# A helical minibinder against a Talaromyces RNase III domain protein

The starting design is a 78-residue minibinder that lies along its target, an RNase III domain-containing protein from Talaromyces, using its second and third helices. The target sequence may cover just one domain.

Target: MEAKVAACQRIIQYSVTDMRLILEALNMSGQGLFFQGQWMKLPKNTRLAVYGDSAAAHYMCRRWVEMPLTKEQWTGIRKHVLGNSILGRTGIRMGLNYCLNLNPGTTEVSHDMMATSVEAILGAVHLDGGDQALASVMTALGLTSDLLVPLHSGP

Starting design: SEKKRRKLIKQMKHMGDEAIAGMKPDATMEEKRNAVEDGLNKASSDAIEEMGMSAEDVAEIYQAKMAIFDDYLRRRFQ

Backbone model:
């Protein structure tokens, strides 16, 4: 489990200080696990995924409202950054599928499983380090929108 | 007890061997190792929750078995 946490933190370029948060975010198993010699039984990451989706949407929406963008552009931003298929493909591309704690007999991570786990990771990051940590991790994962990029003030 | 420890050692070997056997022939060493870990988590859960073993005793056996599987995978699939 230590190797999975370390790999996840390298990929997202952020070190979670509360290890229980990151362990829950990576958990898709009904089994307990050992971490640093300690037996732990953690919930699956699905509730943390609900939190992470809401936190990421709020963070982006707060940036959107401060810019001269339409409601239609907001709908597009949310779909293209936080859409289930985008999150799933991003997580697999980045190798986060190898960081998950799975039930025995599970041989592949589906795009839906990966999307949930990416949302759970964002949730753990936000609970650990707030909007600043979330922004950093979303950038590291390429979960960004060109519409939300600040205009260069130029000479 | 020593009887419970021997039973757990056998179960962990079984779960790890079955995890590797269930993988596709082209699975990476990392994928096989992850499957072994998931199987040993199941054996550990059963030992603690059903056999009444202490987490400390199970941790000792778990760490030893993971090291054996790590060495086996490294030697066989390098």
């Amino acid at each position: 489990m230590e190797a999975k946490v370390a790999a996840c933190q390298r990929i997202i370029q952020y070190s979670v200080t509360d290890m229980r948060l990151i362990l829950e975010a990576l958990n898709m198993s009904g089994q307990g696990l050992f971490f640093q010699g300690q037996w732990m039984k953690l919930p699956k990451n699905t509730r943390l995924a609900v939190y992470g989706d809401s936190a990421a949407a709020h963070y982006m929406c707060r940036r959107w409202v401060e810019m001269p963008l339409t409601k239609e552009q907001w709908t597009g931003i949310r779909k293209h950054v936080l859409g289930n298929s985008i999150l799933g493909r991003t997580g697999i591309r980045m190798g986060l599928n190898y960081c998950l704690n799975l039930n025995p007999g599970t041989t592949e991570v589906s795009h839906d499983m990966m999307a949930t786990s990416v949302e759970a990771i964002l949730g753990a990051v936000h609970l650990d380090g707030g909007d600043q940590a979330l922004a950093s991790v979303m950038t590291a994962l390429g979960l960004t929108s060109d519409l939300l990029v600040p205009l260069h003030s130029g000479p | 007890s020593e009887k419970k420890r021997r039973k757990l050692i056998k179960q962990m070997k079984h779960m790890g061997d079955e995890a590797i056997a269930g993988m596709k022939p082209d699975a990476t060493m990392e994928e096989k190792r992850n499957a072994v870990e998931d199987g040993l988590n199941k054996a550990s859960s059963d030992a603690i929750e059903e056999m009444g073993m202490s987490a400390e005793d199970v941790a000792e056996i778990y760490q030893a078995k993971m090291a054996i599987f790590d060495d086996y995978l490294r030697r066989r699939f390098q």

One end of binder helix 2 rests on the target's helical residues Lys4 and Tyr98. Its middle runs past the target's Gln31 and the loop from Asn101 to Pro104, and its far end reaches target Trp39 and Lys41. Helix 3 covers the target's strand residues Phe34 and Trp39. All structures here are computed, and every verdict on binding is a prediction drawn from a modelled interface, not a measurement.

Each variant is built on and compared with the reference, the best design so far. Replacements always refer to the binder.

## 1. Positions 41 and 48

N41S+I48T is predicted to be strongly deleterious, and no reliable pose emerges. In the reference, helix 2 uses Asn41 to touch target Leu33 and hydrogen-bond to target Asn101, and Ile48 to cover target Trp39. Serine may be too short and threonine too polar for those roles.

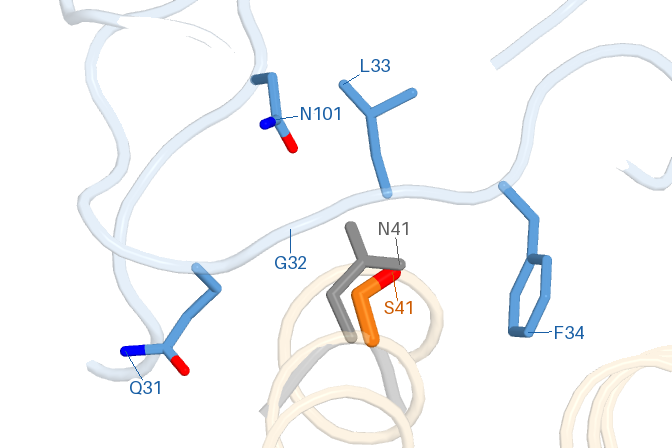
N41S, overlaid on the reference pose near target Leu33 and Asn101, with the old side chain gray, the new one orange and target residues blue. Each close-up shows one of several predicted models, with close polar atoms joined by dashes; some don't hold up in repeat predictions, and the text doesn't count them.

## 2. Positions 37 and 41

E37Y+N41L, in helix 2, is predicted to be severely damaging, with no trustworthy placement on the target. Binder Glu37 normally forms a salt bridge with target Lys4 and a hydrogen bond to the backbone of target Met1. Tyrosine lacks the charge, and leucine, though close to asparagine in size, cannot hydrogen-bond to target Asn101. Either loss could matter.

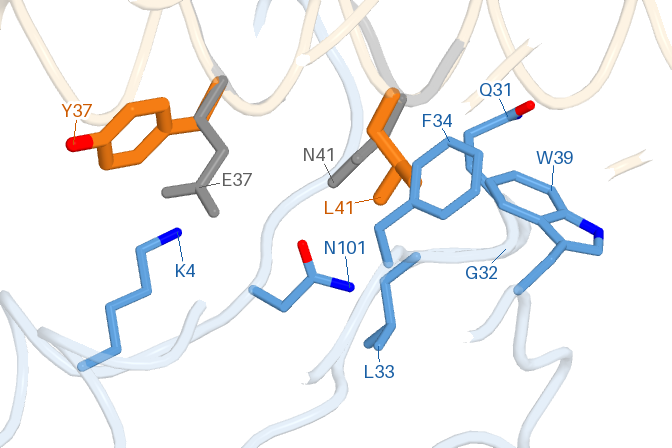
E37Y+N41L, overlaid on the reference pose near target Lys4, Leu33 and Asn101.

## 3. Positions 30 and 37

The helix 2 pair E30D+E37G is predicted to be highly deleterious and leaves the pose uncertain. Aspartate shortens the side chain that leans on target Tyr98. Glycine removes the carboxylate that holds target Met1 and Lys4, and it may also loosen the helix.

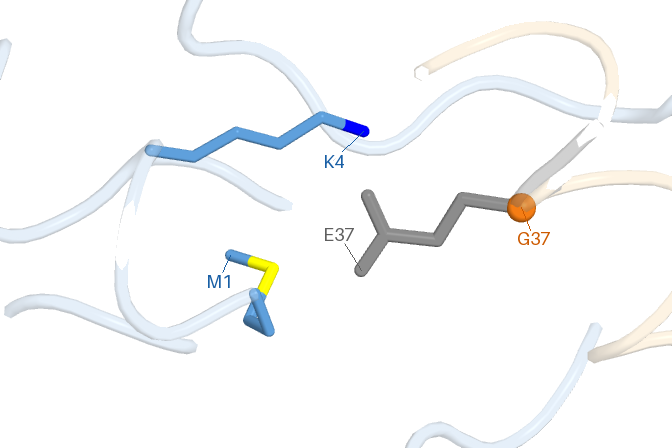
E37G, overlaid on the reference pose beside target Met1 and Lys4.

## 4. Positions 44 and 49

With S44Y+E49D, the change is predicted to be very damaging, and the model settles on no dependable complex. In helix 2 of the reference, the small Ser44 lies against target Trp39 while Glu49 pairs with target Lys41. Tyrosine probably crowds the tryptophan, and aspartate keeps the charge but may fall short of the lysine.

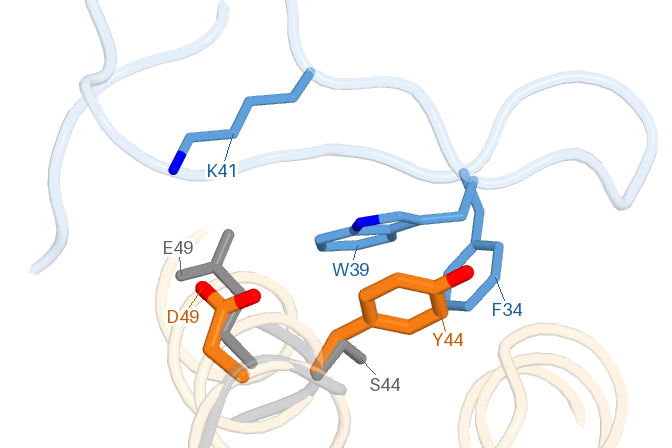
S44Y+E49D, overlaid on the reference pose near target Phe34, Trp39 and Lys41.

## 5. Positions 31 and 69

E31Q+F69Y is predicted to be beneficial. The binder's new Gln31, in helix 2, keeps glutamate's contact with target Tyr98 and adds a hydrogen bond to it. Position 69, in helix 3, has no lasting target contact with either ring, while Met15 of helix 1 now reaches target Pro104. The amide is the more obvious explanation, but its effect is not isolated. Both replacements enter the reference.

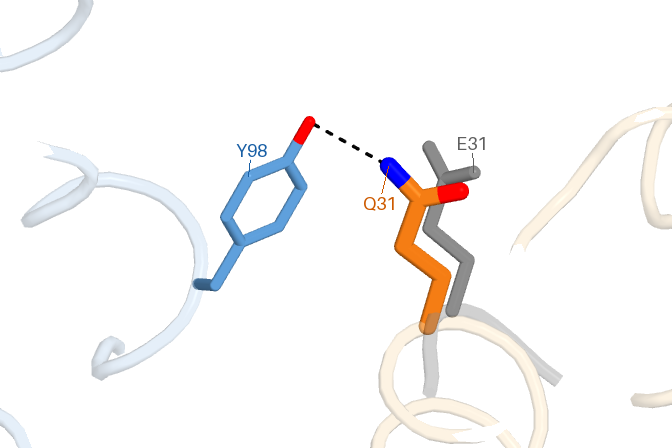
E31Q beside target Tyr98.

## 6. Positions 11 and 55

Q11R+A55P is predicted to be strongly deleterious. Position 11, in helix 1, makes no consistent target contact before or after. In helix 3, Ala55 rests on target Trp39, whereas proline here only grazes that ring and target Phe34. So small a change in contacts does not readily explain so large a drop.

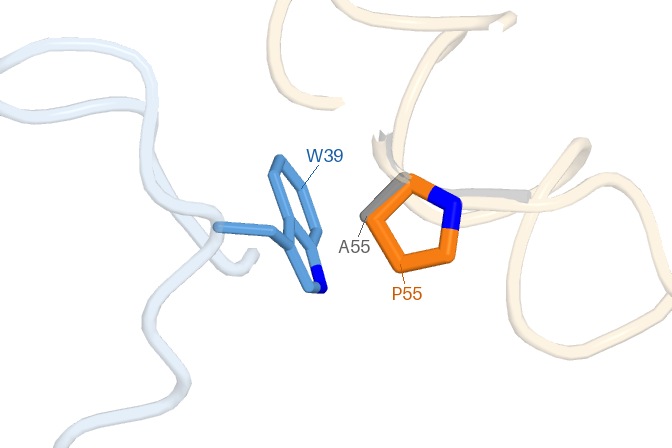
A55P beside target Trp39.

## 7. Positions 39 and 59

G39A+A59L is predicted to be severely damaging and yields no credible pose. Binder Gly39, in helix 2, just brushes target Pro104, and Ala59, in helix 3, sits on target Phe34. Both replacements add bulk near the target, and this variant alone cannot show which is responsible.

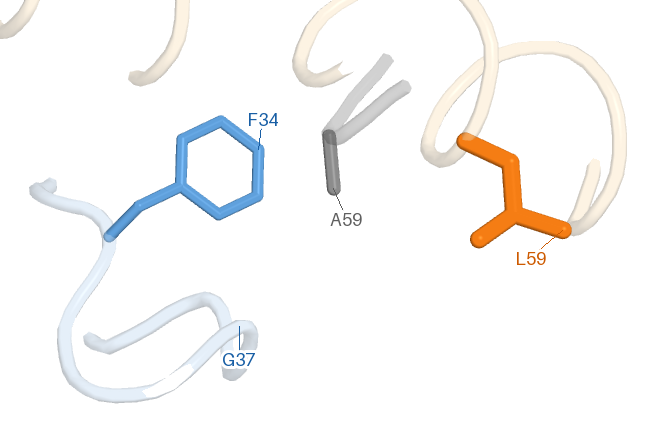
A59L, overlaid on the reference pose near target Phe34 and Gly37.

## 8. Positions 44 and 59

S44A+A59L is predicted to be advantageous. Ala44 keeps the contact with target Trp39, offering a small nonpolar surface in place of a hydroxyl. Leu59 still covers target Phe34 and extends to target Gly37. Since leucine fits here, suspicion for the previous result shifts to G39A, perhaps because the binder has little room at that position. Both S44A and A59L are carried forward.

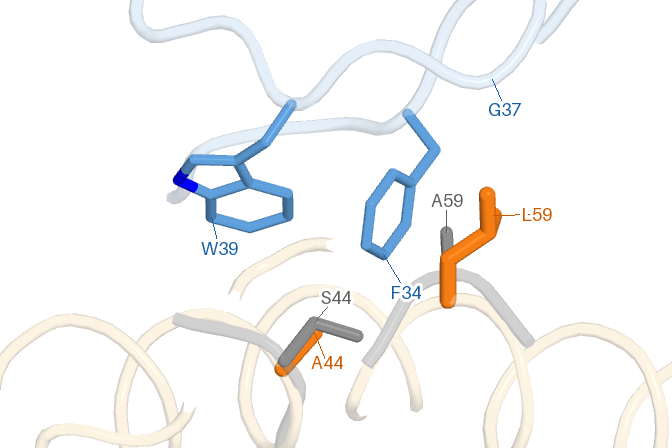
S44A+A59L against target Phe34, Gly37 and Trp39.

## 9. Positions 38 and 42

In the middle of helix 2, D38N+K42M is predicted to be deleterious. Asn38 preserves aspartate's packing against target Leu102 and the hydrogen bond to its backbone, but gives up the salt bridge to target Lys4. Met42 touches target Gln31 and Pro104, as lysine does. The missing charge pair is the likeliest cause, though methionine may contribute.

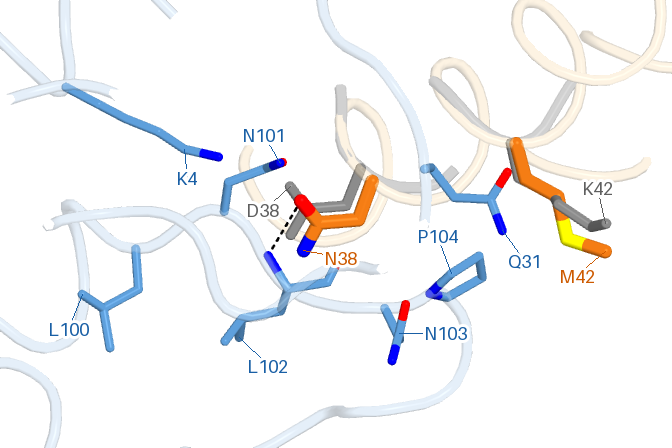
D38N+K42M among target Lys4, Gln31, Leu102 and Pro104.

## 10. Positions 42 and 49

K42F+E49L is predicted to be highly damaging. Phe42 stays on target Gln31 and Pro104, but Leu49 loses glutamate's packing and salt bridge with target Lys41. Binder Asn41 and Ala44 leave target Asn101 and Trp39, respectively, for target Phe34. Binder Lys24 also loses its salt bridge to target Glu108, and binder Glu37 approaches the like-charged target Glu2. Together these changes suggest that helix 2 has slipped.

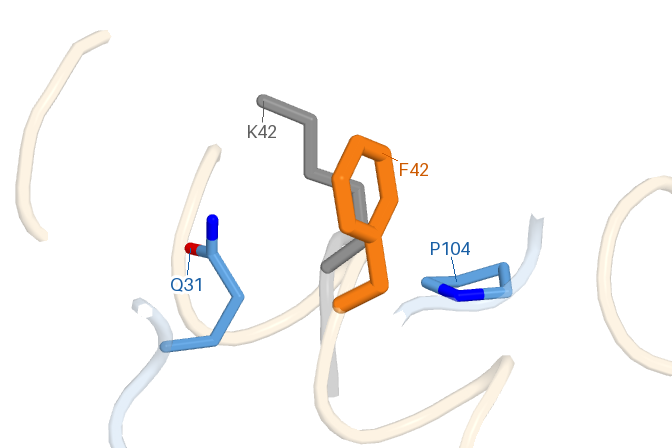
K42F beside target Gln31 and Pro104.

## 11. Positions 44 and 48

A44M+I48V is predicted to be strongly deleterious, with no well-defined pose. Both helix 2 positions face target Trp39 in the reference. Methionine may overfill a space suited to alanine or serine, while valine offers the ring less cover than isoleucine. Keeping both side chains nonpolar appears insufficient.

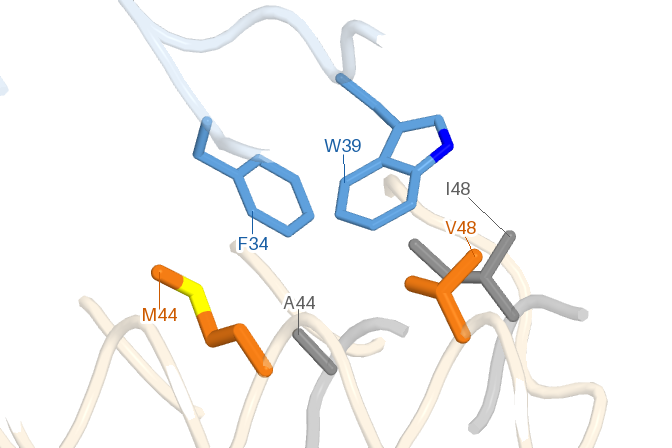
A44M+I48V, overlaid on the reference pose near target Phe34 and Trp39.

## 12. Positions 31 and 42

Q31Y+K42N, again in helix 2, is predicted to be very damaging. Binder Tyr31 touches target Tyr98 without the hydrogen bond that glutamine makes. Asn42 retains lysine's contacts and adds hydrogen bonds to target Gln31, but binder Asn41 loses its bond to target Asn101. The new polar contacts may come at the cost of the helix's original seating.

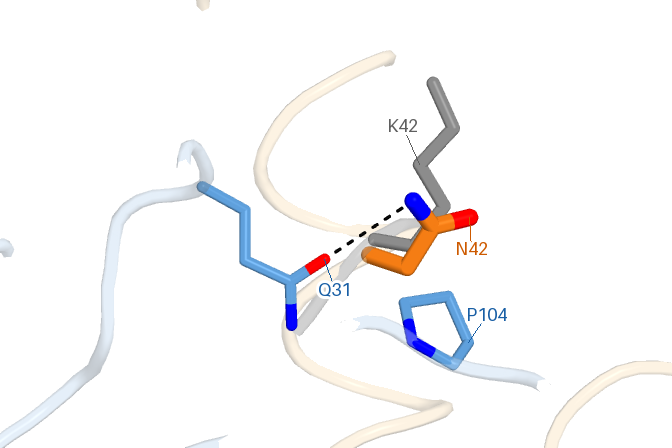
K42N beside target Gln31 and Pro104.

## 13. Positions 48 and 49

I48W+E49Y is predicted to be severely deleterious, and the binder adopts a different pose. In place of the contacts with target Trp39 and Lys41, Trp48 lies against target Arg47, Leu48, Tyr51 and Leu127, and Tyr49 against target Arg20 and Leu21. Both hydrogen-bond to target Glu24. The large rings probably fit the original site poorly, and their new contacts do not compensate.

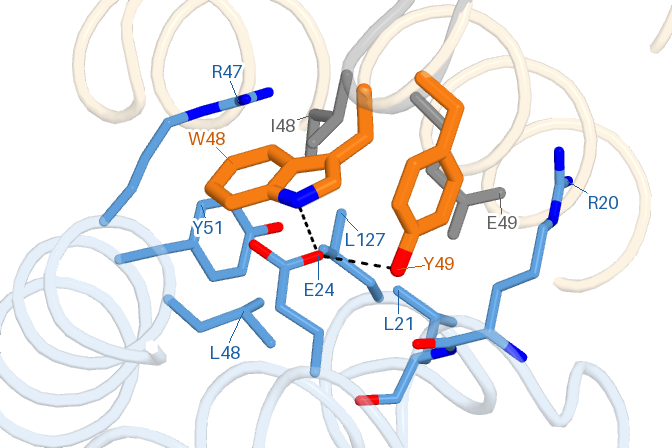
I48W+E49Y near target Arg20, Glu24, Arg47 and Tyr51, with the old binder overlaid on the new pose.

## 14. Positions 38 and 39

The adjacent helix 2 replacements D38W+G39M are predicted to be strongly damaging. Trp38 abandons aspartate's partners, target Lys4 and Leu102, for target Ser29, Gln31, Asn103 and Pro104. Met39 finds no stable partner. The binder's Met15 contact, Lys24 salt bridge and Gln31 hydrogen bond disappear, and its Glu37 nears target Glu2. Added bulk and lost charge seem to displace the helix.

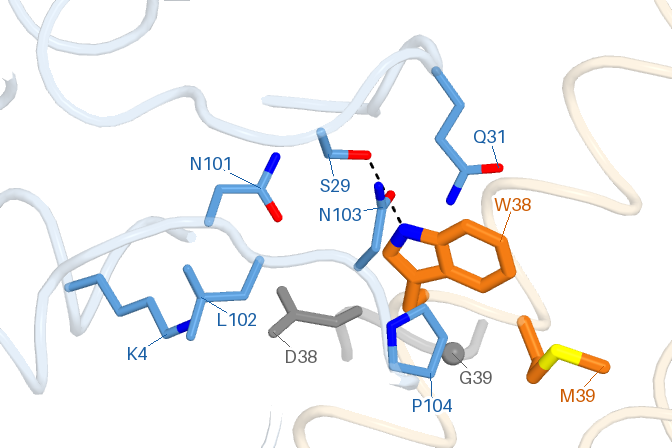
D38W+G39M near target Lys4, Ser29, Gln31 and the loop from Asn101 to Pro104.

## 15. Positions 30 and 55

E30I+A55P is predicted to be beneficial. In the current reference, Glu30 no longer holds a target contact and Ala55 only skims target Phe34 and Trp39. Ile30 now lays a hydrophobic side chain against target Tyr98, and Pro55 settles on target Trp39, although binder Gln31 loses its hydrogen bond to the tyrosine.

Proline, which lacks a backbone NH, is usually easiest to accommodate near the start of a helix, as here. The contrast with variant 6 could reflect the partner replacement or the intervening S44A+A59L. Ile30 and Pro55 both join the reference.

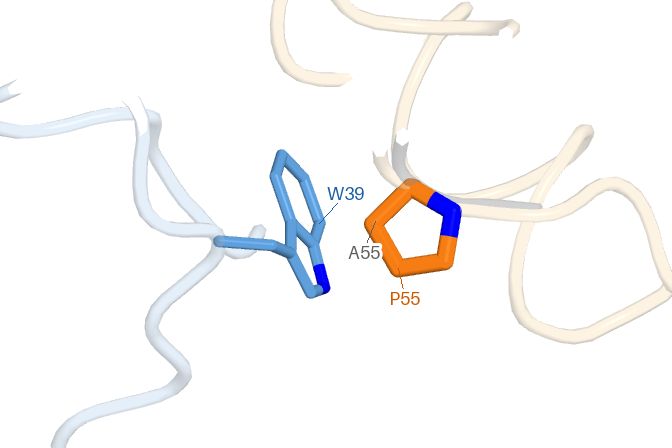
A55P against target Trp39.

## 16. Positions 34 and 62

N34S+Y62M is predicted to be highly deleterious. Asn34, in helix 2, lies against target Lys4 and hydrogen-bonds to the backbone of target Tyr98, whereas serine hardly reaches either. Met62, in helix 3, keeps tyrosine's contact with target Phe34. Binder Met15 and Ile30 lose their packing, and binder Glu37 gives up target Lys4 while nearing target Glu2. The pattern points toward the shortened side chain at position 34, without clearing methionine.

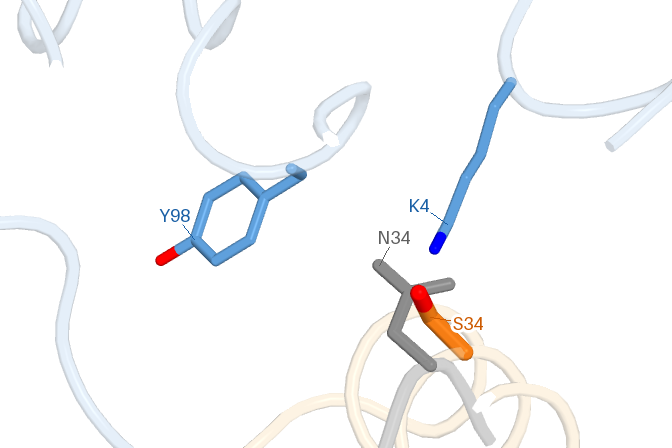
N34S beside target Lys4 and Tyr98.

## The resulting design

The best design is variant 15, which carries E30I+E31Q+S44A+A55P+A59L+F69Y. It is predicted to bind far better than the starting design, and its interface is modelled with confidence.

Final design: SEKKRRKLIKQMKHMGDEAIAGMKPDATMIQKRNAVEDGLNKAASDAIEEMGMSPEDVLEIYQAKMAIYDDYLRRRFQ

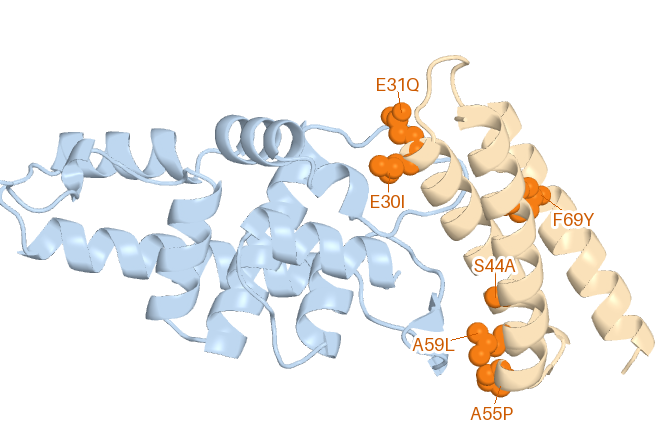
The final complex, with the target pale blue, the binder pale orange and side chains that differ from the start shown as orange spheres.

## What this target wants from a binder

The predictions favor a polar core along helix 2, flanked by closely fitted nonpolar contacts. Because every variant changes two positions, preferences for single residues remain inferences.

In the core, they favor acidic Glu37 and Asp38 facing target Lys4, and asparagines at 34 and 41 that hydrogen-bond to the target's Tyr98 backbone and Asn101, respectively. The binder's long Lys42 lies across target Gln31 and Pro104, and its unvaried Ser45 bonds to target Gln31 and Gly32. At the edges, binder Lys24 pairs with target Glu108 and binder Glu49 with target Lys41.

The exposed aromatic rings appear to offer the most room for gains. Target Tyr98 accepts hydrophobic Ile30 beside a neutral glutamine at 31. Target Trp39 suits a small residue at 44, isoleucine at 48 and, in the final context, proline at 55. Target Phe34 is covered by Val58, Leu59 and Tyr62.

The predictions argue against removing the acids at 37, 38 and 49, shortening the side chains at 34, 41 and 48, enlarging Gly39, or putting bulky residues at 38 and 44. They favor nonpolar additions that leave helix 2 and its polar contacts in place.